Client: My target is a YCII-related domain protein from Bacillota, possibly just one domain of it. Its sequence is: MPVQKAPKKHYLLKSQGPRRRDITKEERSIMDAHVAYWTEKMDAGIVLAFGPVHDPSGAYGVAIVEVDDENQVQALIADDPAVKVSLLRTESYPMLAVLPKK

My starting binder is an antibody Fv, with heavy (HC) and light (LC) chains each numbered sequentially: VH: EVQLEQSGAELMKPGASVKISCKATGYTSTIYHIEWIKQRPGHSLEWIGEIRVQIGFAYYNEKVKGKVTFTADASSNTAYMQLSSLTSEDSAVYYCAREHNGIWYWGQGTTLTVSS VL: DIELTQSPATLSVTPGDSVSLSCRASQSVKNYLHWYQQKSHESPRLLIKYANQLVSGIPSRFSGSGSGTDFTLSINSVETEDFGVYFCQQDDKLPMTFGGGTKLDIK

Where is the site?

Consultant: It covers a charged target loop from R20 to T24, the helical stretch from K25 to T39, and nearby P52 and A59. All structures and outcomes here are computed, and none has been tested by experiment.

Client: The first design has HC I55P and LC D91A. The starting binder has no reliable placement, so their original contacts are unknown. Should it bind worse than the start?

Consultant: Yes, it is predicted to be worse. It has no reliable placement either, so contacts cannot explain why. The start remains the parent sequence.

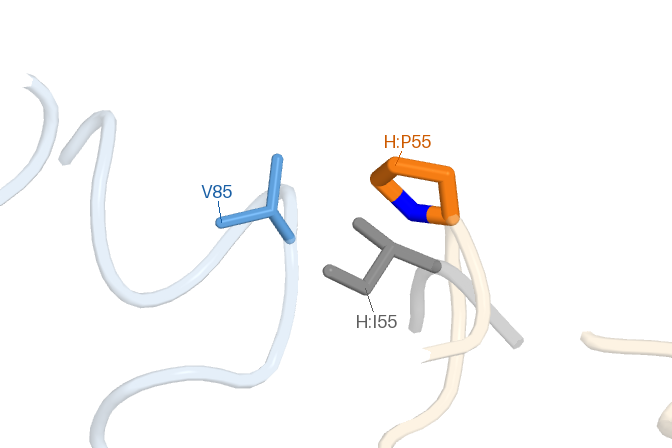
HC I55P near target V85, with the old binder laid onto the new pose, the old side chain gray, the new one orange and target residues blue. These views use one predicted model apiece and draw its polar contacts as dashes; the text follows the consensus of the predictions, so the two can differ.

Client: If HC N101S, HC I103T and LC K93R, also without known contacts, were the only differences, would binding stay the same?

Consultant: No, it is predicted to increase, and this becomes the parent sequence. LC R93 lies against target D22 and T24 and forms a salt bridge with D22, despite target R20 nearby. Neither HC residue makes a lasting contact, so arginine is the plausible contributor, though it is not tested alone.

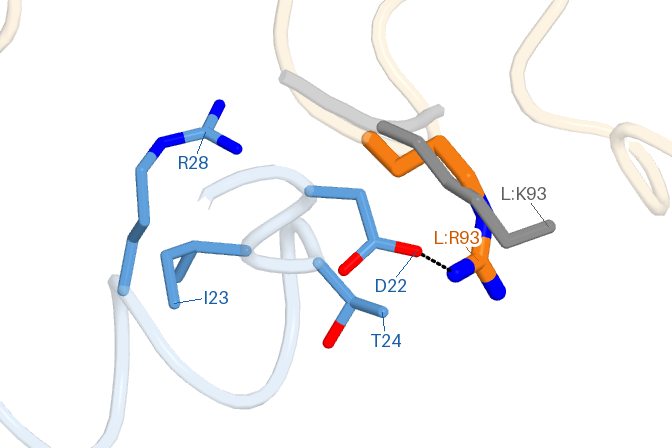
LC K93R with target D22, I23, T24 and R28.

Client: Next are HC Y59A and LC Y32F. HC Y59 grazes target I23 and R28, while LC Y32 rests on target K25 and E26 and hydrogen-bonds to E26. Is affinity intact?

Consultant: No, predicted affinity drops sharply, and the placement becomes unreliable. Phenylalanine lacks the hydroxyl for that hydrogen bond, and alanine removes a whole ring. Either loss could matter.

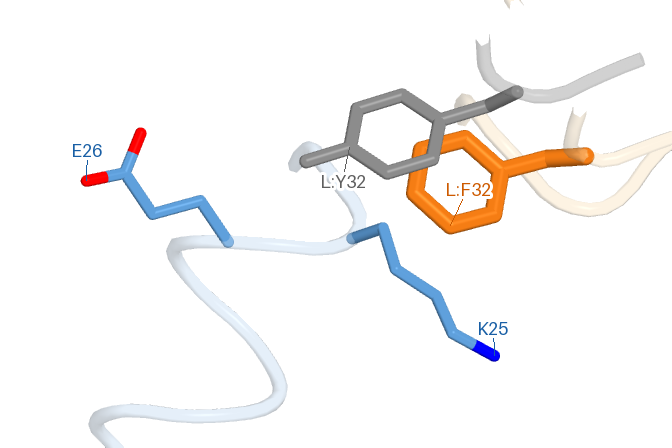
LC Y32F with target K25 and E26.

Client: Take HC Y59K with LC Y32R, D91T and M96L. Besides those tyrosine contacts, LC D91 has a salt bridge with target K25, and LC M96 brushes target R28. Does complementarity improve?

Consultant: No, modelled binding is far worse, with no trustworthy pose. Losing both rings and the charge partner for K25 is a likely cause.

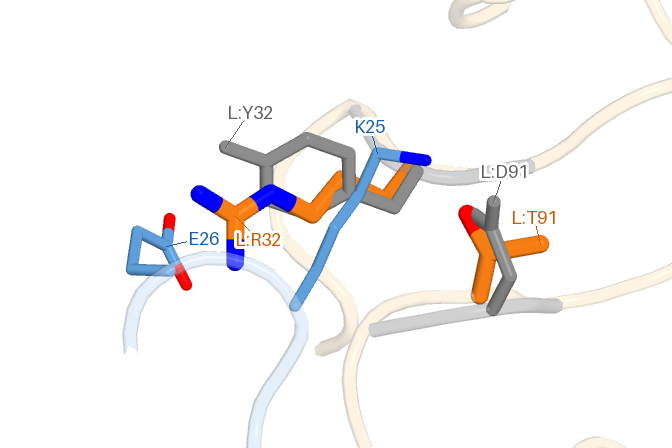
LC Y32R and D91T near target K25 and E26, with the variant laid onto the earlier design's pose.

Client: HC I31 sits against target D32, V35 and A36, and HC G102 has no stable contact. Do HC I31K and G102D make a weaker binder?

Consultant: No, a stronger one by prediction, so both carry forward. Neither new residue holds a contact. Elsewhere, HC Q54 gains a hydrogen bond to target T39, and LC D91 gains packing on target K25 and a backbone hydrogen bond to target R28, while HC E99 loses its bridge to K25. The benefit appears indirect.

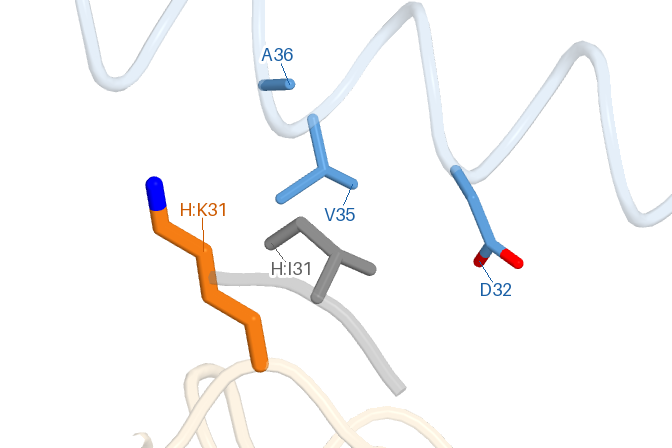
HC I31K with target D32, V35 and A36.

Client: What about HC Q54Y with LC Y32D and D92K? HC Q54 bonds to target T39, and LC Y32 holds target K25 and E26. LC D92 pairs backbone to backbone with K25, its charge close to E26. Should this bind worse?

Consultant: Yes, it is expected to, and the parent sequence stays. HC Y54 meets target V35, and LC K92 keeps the backbone bond and bridges to E26. But LC D32 puts a negative charge beside E26, and LC K30 loses its bridge there, which may outweigh the gains.

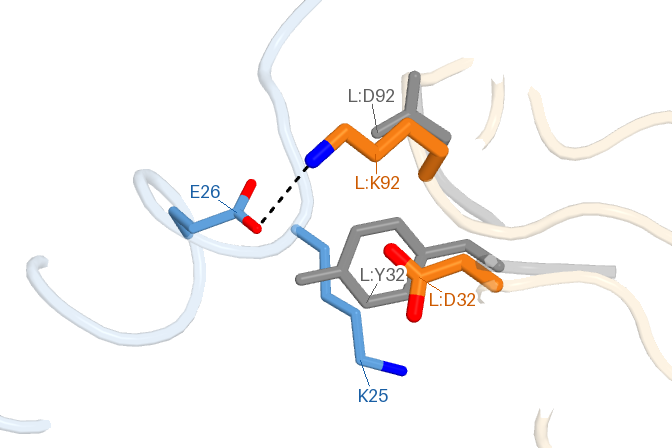
LC D92K and Y32D with target K25 and E26.

Client: With only HC Q54F and W104Y, would binding stay the same? HC Q54 has its bond to target T39, and HC W104 has no regular partner.

Consultant: Yes, it is predicted to be about the same, so neither is kept here. HC F54 lies against target V35 and T39, and HC Y104 makes no lasting contact. Nonpolar packing may offset the lost hydrogen bond.

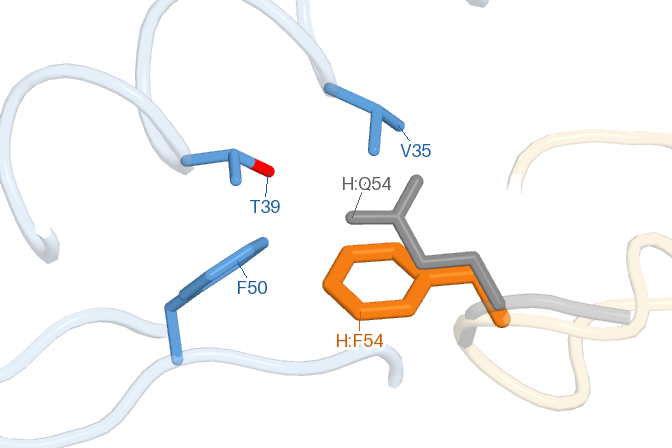
HC Q54F with target V35, T39 and F50.

Client: Now combine HC R52D and Q54F with LC D92Y and R93K. HC R52 bridges to target D32, HC Q54 bonds to target T39, and LC D92 to the target K25 backbone. LC R93 touches target T24 and grips D22 by both charge and backbone. Does affinity hold?

Consultant: No, computed affinity drops. HC F54 covers V35 and T39, and LC Y92 keeps the backbone bond and touches T24. However, HC D52 faces the like-charged D32, and LC K93 keeps only the packing. The repulsion and the lost bonds to D22 are both suspects.

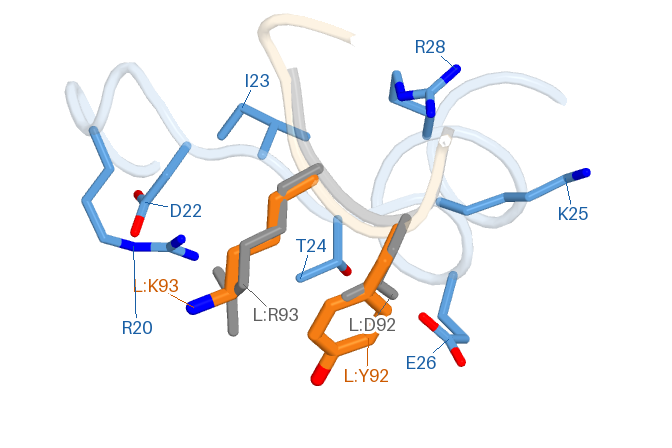
LC R93K and D92Y with the target stretch from R20 to R28.

Client: HC F57 rests on target P52, and LC R93 holds target D22 and T24. Do HC F57S and LC R93E improve the fit?

Consultant: No, predicted binding worsens greatly. HC S57 still reaches P52, with a much smaller side chain. LC E93 still touches T24 but sets an acid beside D22, probably turning attraction into repulsion.

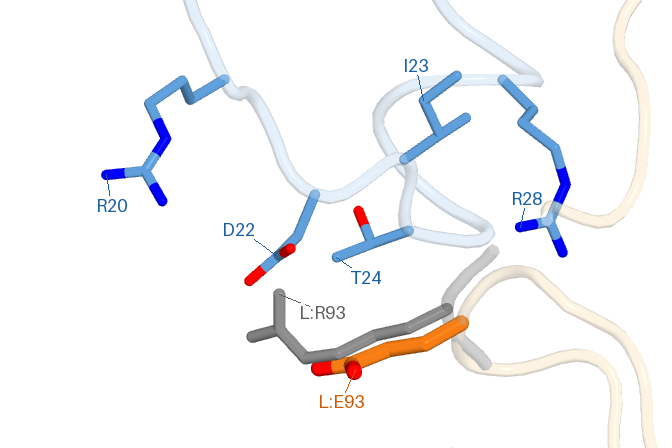
LC R93E with target R20, D22, I23, T24 and R28.

Client: Do HC S101N and D102E with LC D92Y and R93K weaken it? The HC pair has no firm contacts, LC D92 bonds to the target K25 backbone, and LC R93 to target D22.

Consultant: Yes, it is predicted to be weaker. The HC pair still has no partners, and LC Y92 keeps the backbone bond. LC K93 again lacks both bonds to D22, suggesting that positive charge alone cannot replace arginine's reach and hydrogen bonding.

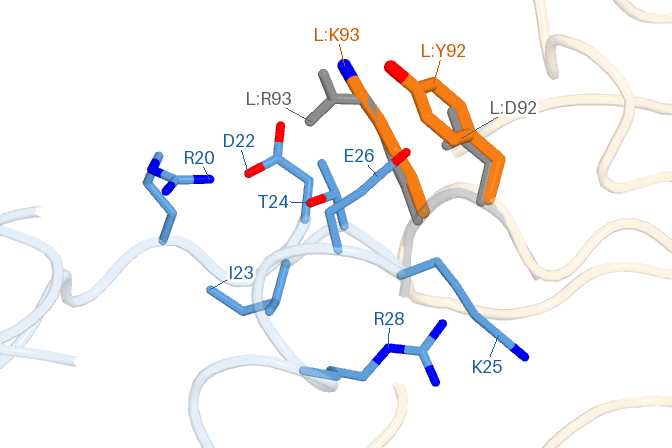
LC R93K and D92Y with target residues including D22, T24 and K25.

Client: Consider HC R52N, Q54F and G56L with LC M96L. HC R52 bridges to target D32, HC Q54 bonds to target T39, HC G56 has no partner, and LC M96 skims target R28. Should this bind worse?

Consultant: No, it is expected to bind better and becomes the parent sequence. HC N52 only grazes D32, HC L56 has no steady partner, and LC L96 still skims R28. New packing joins HC F54 to target V35, HC I55 to P52, HC F57 to A59 and LC L94 to I23. That nonpolar contact may repay the lost polar bonds, though no single change can take credit.

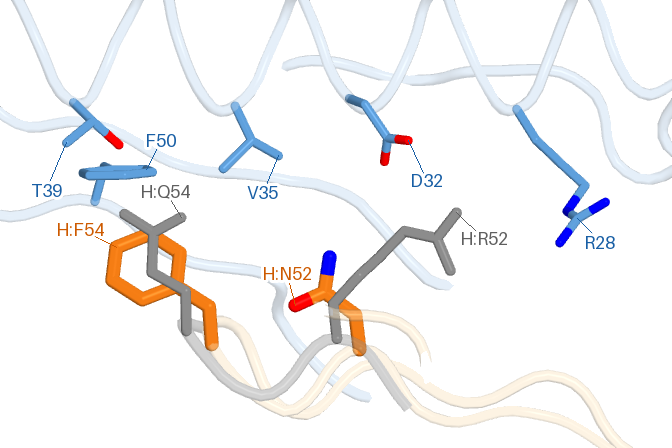
HC Q54F and R52N with target R28, D32, V35, T39 and F50.

Client: Would binding be unchanged by HC Y59F with LC Y50F, D91N and L94D? HC Y59 leans on target I23. LC Y50 brushes target K25, and LC D91 bridges to it. LC L94 lies against target I23 and R28 and bonds to the I23 backbone.

Consultant: No, it is predicted to fall steeply. LC D94 keeps the backbone bond and gains a bridge to R28, but LC N91 only grazes K25, and both new phenylalanines make less contact. The new bridge apparently cannot cover those losses, and an acid may suit the I23 surface poorly.

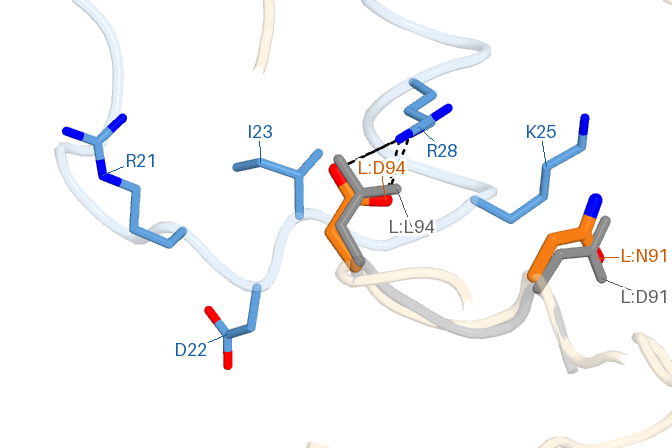
LC L94D and D91N with target R21, D22, I23, K25 and R28.

Client: HC N52 just reaches target D32, HC F54 covers target V35, and LC L94 sits on target I23 and R28. Do HC N52G, HC F54W and LC L94Q preserve affinity?

Consultant: No, modelled affinity drops heavily, and the pose becomes uncertain. A bulkier ring or a polar replacement for leucine might disturb the packing, but no dependable contacts confirm it.

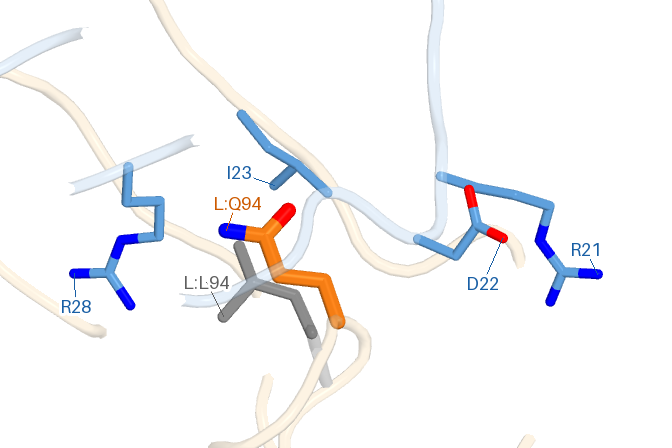
LC L94Q with target R21, D22, I23 and R28.

Client: Do HC Y32N, V53T and H100D with LC L96V improve complementarity? Only LC L96 touches the target, lightly at R28.

Consultant: Yes, predicted binding improves, making this the parent sequence. None of the new residues holds a contact. HC H33 gains packing on target D32, and LC D91 regains its backbone bond to R28, though HC E50 loses its bridge to R28. The changes may help the loops settle, but contacts explain little here.

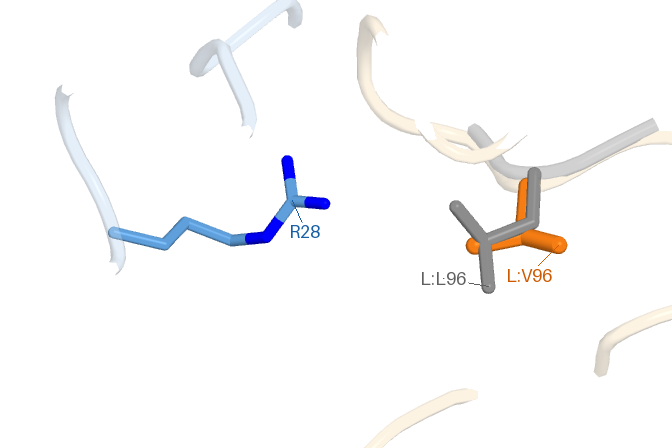
LC L96V with target R28.

Client: HC H33 touches and hydrogen-bonds to target D32, HC I55 lies on target V35 and P52, and LC D91 holds target K25 and R28. Do HC H33A, HC I55Y and LC D91I make a weaker binder?

Consultant: Yes, much weaker by prediction, and the pose moves. HC Y55 spreads over target H34, V35, F50 and G51, but HC A33 lets go of D32. LC I91 keeps the backbone bond to R28 and touches K25 without a salt bridge. The extra surface seems a poor trade for those polar anchors.

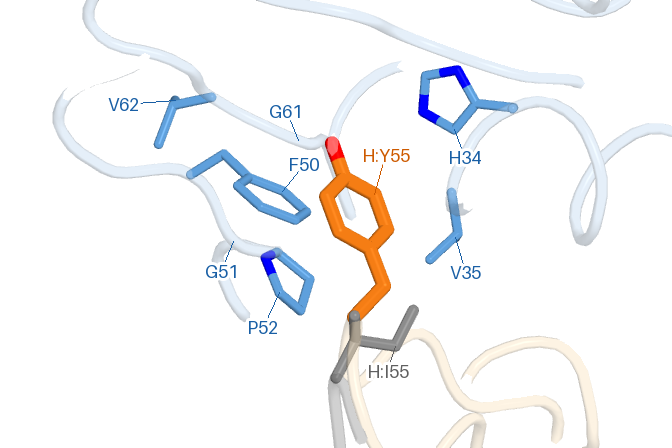
HC I55Y with target residues including H34, V35, F50, G51 and P52.

Client: HC T53V, HC L56G and LC V96L restore earlier residues at positions without stable contacts. Should this bind worse?

Consultant: Yes, it is predicted to. The restored residues also lack contacts. HC E35 and E50 gain bridges to target R28, but HC H33 loses packing on target D32, HC I55 leaves target P52, and LC D91 loses its bond to R28. These positions probably influence how their neighbours sit.

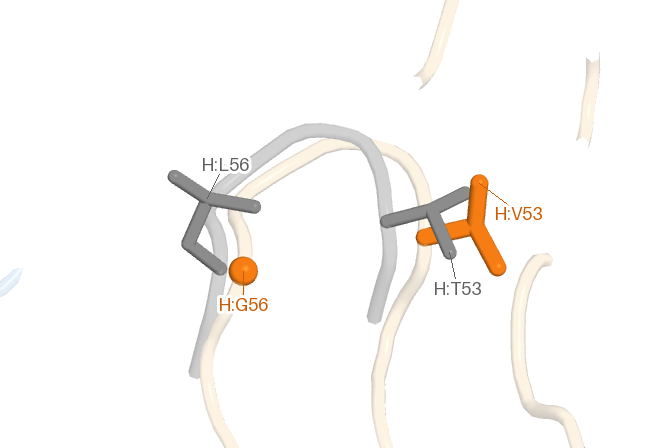
HC T53V and L56G, with no target residue close enough to draw.

Client: Would binding stay the same with HC F54P, LC D92P and LC L94A? HC F54 covers target V35, LC D92 and L94 bond to the target backbone at K25 and I23, and L94 also touches target R28.

Consultant: No, a large decrease is predicted, with no dependable pose. Proline restricts the backbone and cannot donate a hydrogen bond, so it may disrupt that pairing, while the smaller side chains offer less packing.

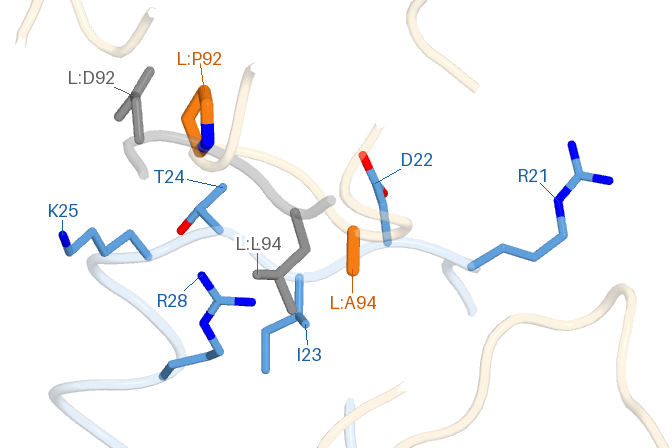
LC D92P and L94A with the target stretch from R21 to K25, and R28.

Client: Do HC F54R and F57L with LC K30R and L94V leave affinity intact? HC F54 covers target V35, HC F57 covers target P52 and A59, LC K30 bridges to target E26, and LC L94 holds target I23 and R28.

Consultant: No, expected affinity drops sharply. LC R30 keeps the bridge, and LC V94 keeps its backbone bond while touching target D22, I23 and R28. But HC R54 loses V35, HC L57 only brushes P52, and HC I55 slips off P52. The weakened nonpolar patch is the likeliest cause.

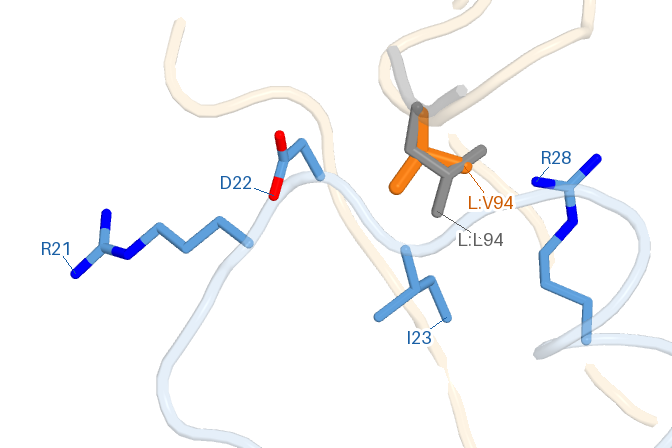
LC L94V with target R21, D22, I23 and R28.

Client: Which design is best overall?

Consultant: The parent sequence that gained HC Y32N, V53T and H100D with LC L96V. It is predicted to bind far better than the start, with a confidently modelled interface: VH: EVQLEQSGAELMKPGASVKISCKATGYTSTKNHIEWIKQRPGHSLEWIGEINTFILFAYYNEKVKGKVTFTADASSNTAYMQLSSLTSEDSAVYYCAREDSDTWYWGQGTTLTVSS VL: DIELTQSPATLSVTPGDSVSLSCRASQSVKNYLHWYQQKSHESPRLLIKYANQLVSGIPSRFSGSGSGTDFTLSINSVETEDFGVYFCQQDDRLPVTFGGGTKLDIK

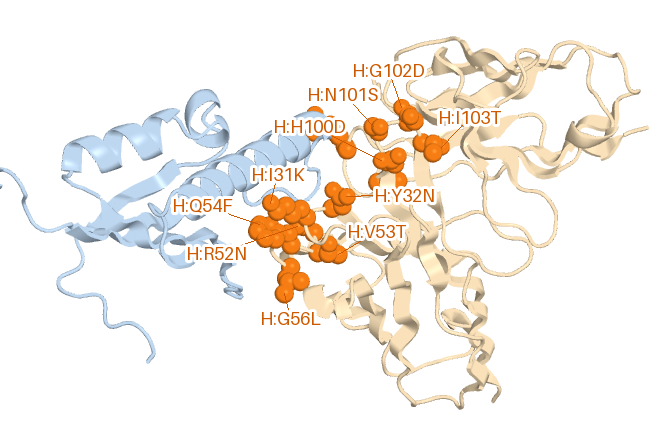
The whole final complex, with the target pale blue, the binder pale orange and side chains that differ from the start as orange spheres.

Client: So what does this target want from a binder?

Consultant: On the charged stretch, the predictions favor LC R93 for target D22, acidic LC D91 for target K25, and basic LC K30 plus the LC Y32 hydroxyl for target E26. LC D92 and L94 pair with the target backbone, with leucine also resting on target R28, and framework HC E62 bridges to target R21.

Further along, they favor HC H33 hydrogen-bonding to target D32, and nonpolar HC F54, I55 and F57 over target V35, P52 and A59. They disfavor acids facing target D22, E26 or D32, proline in the backbone pairing, and loss of the aromatic rings. Every design replacing HC Y59, LC D91 or LC L94 fares worse. Since the changes all come in groups, these preferences remain inferences.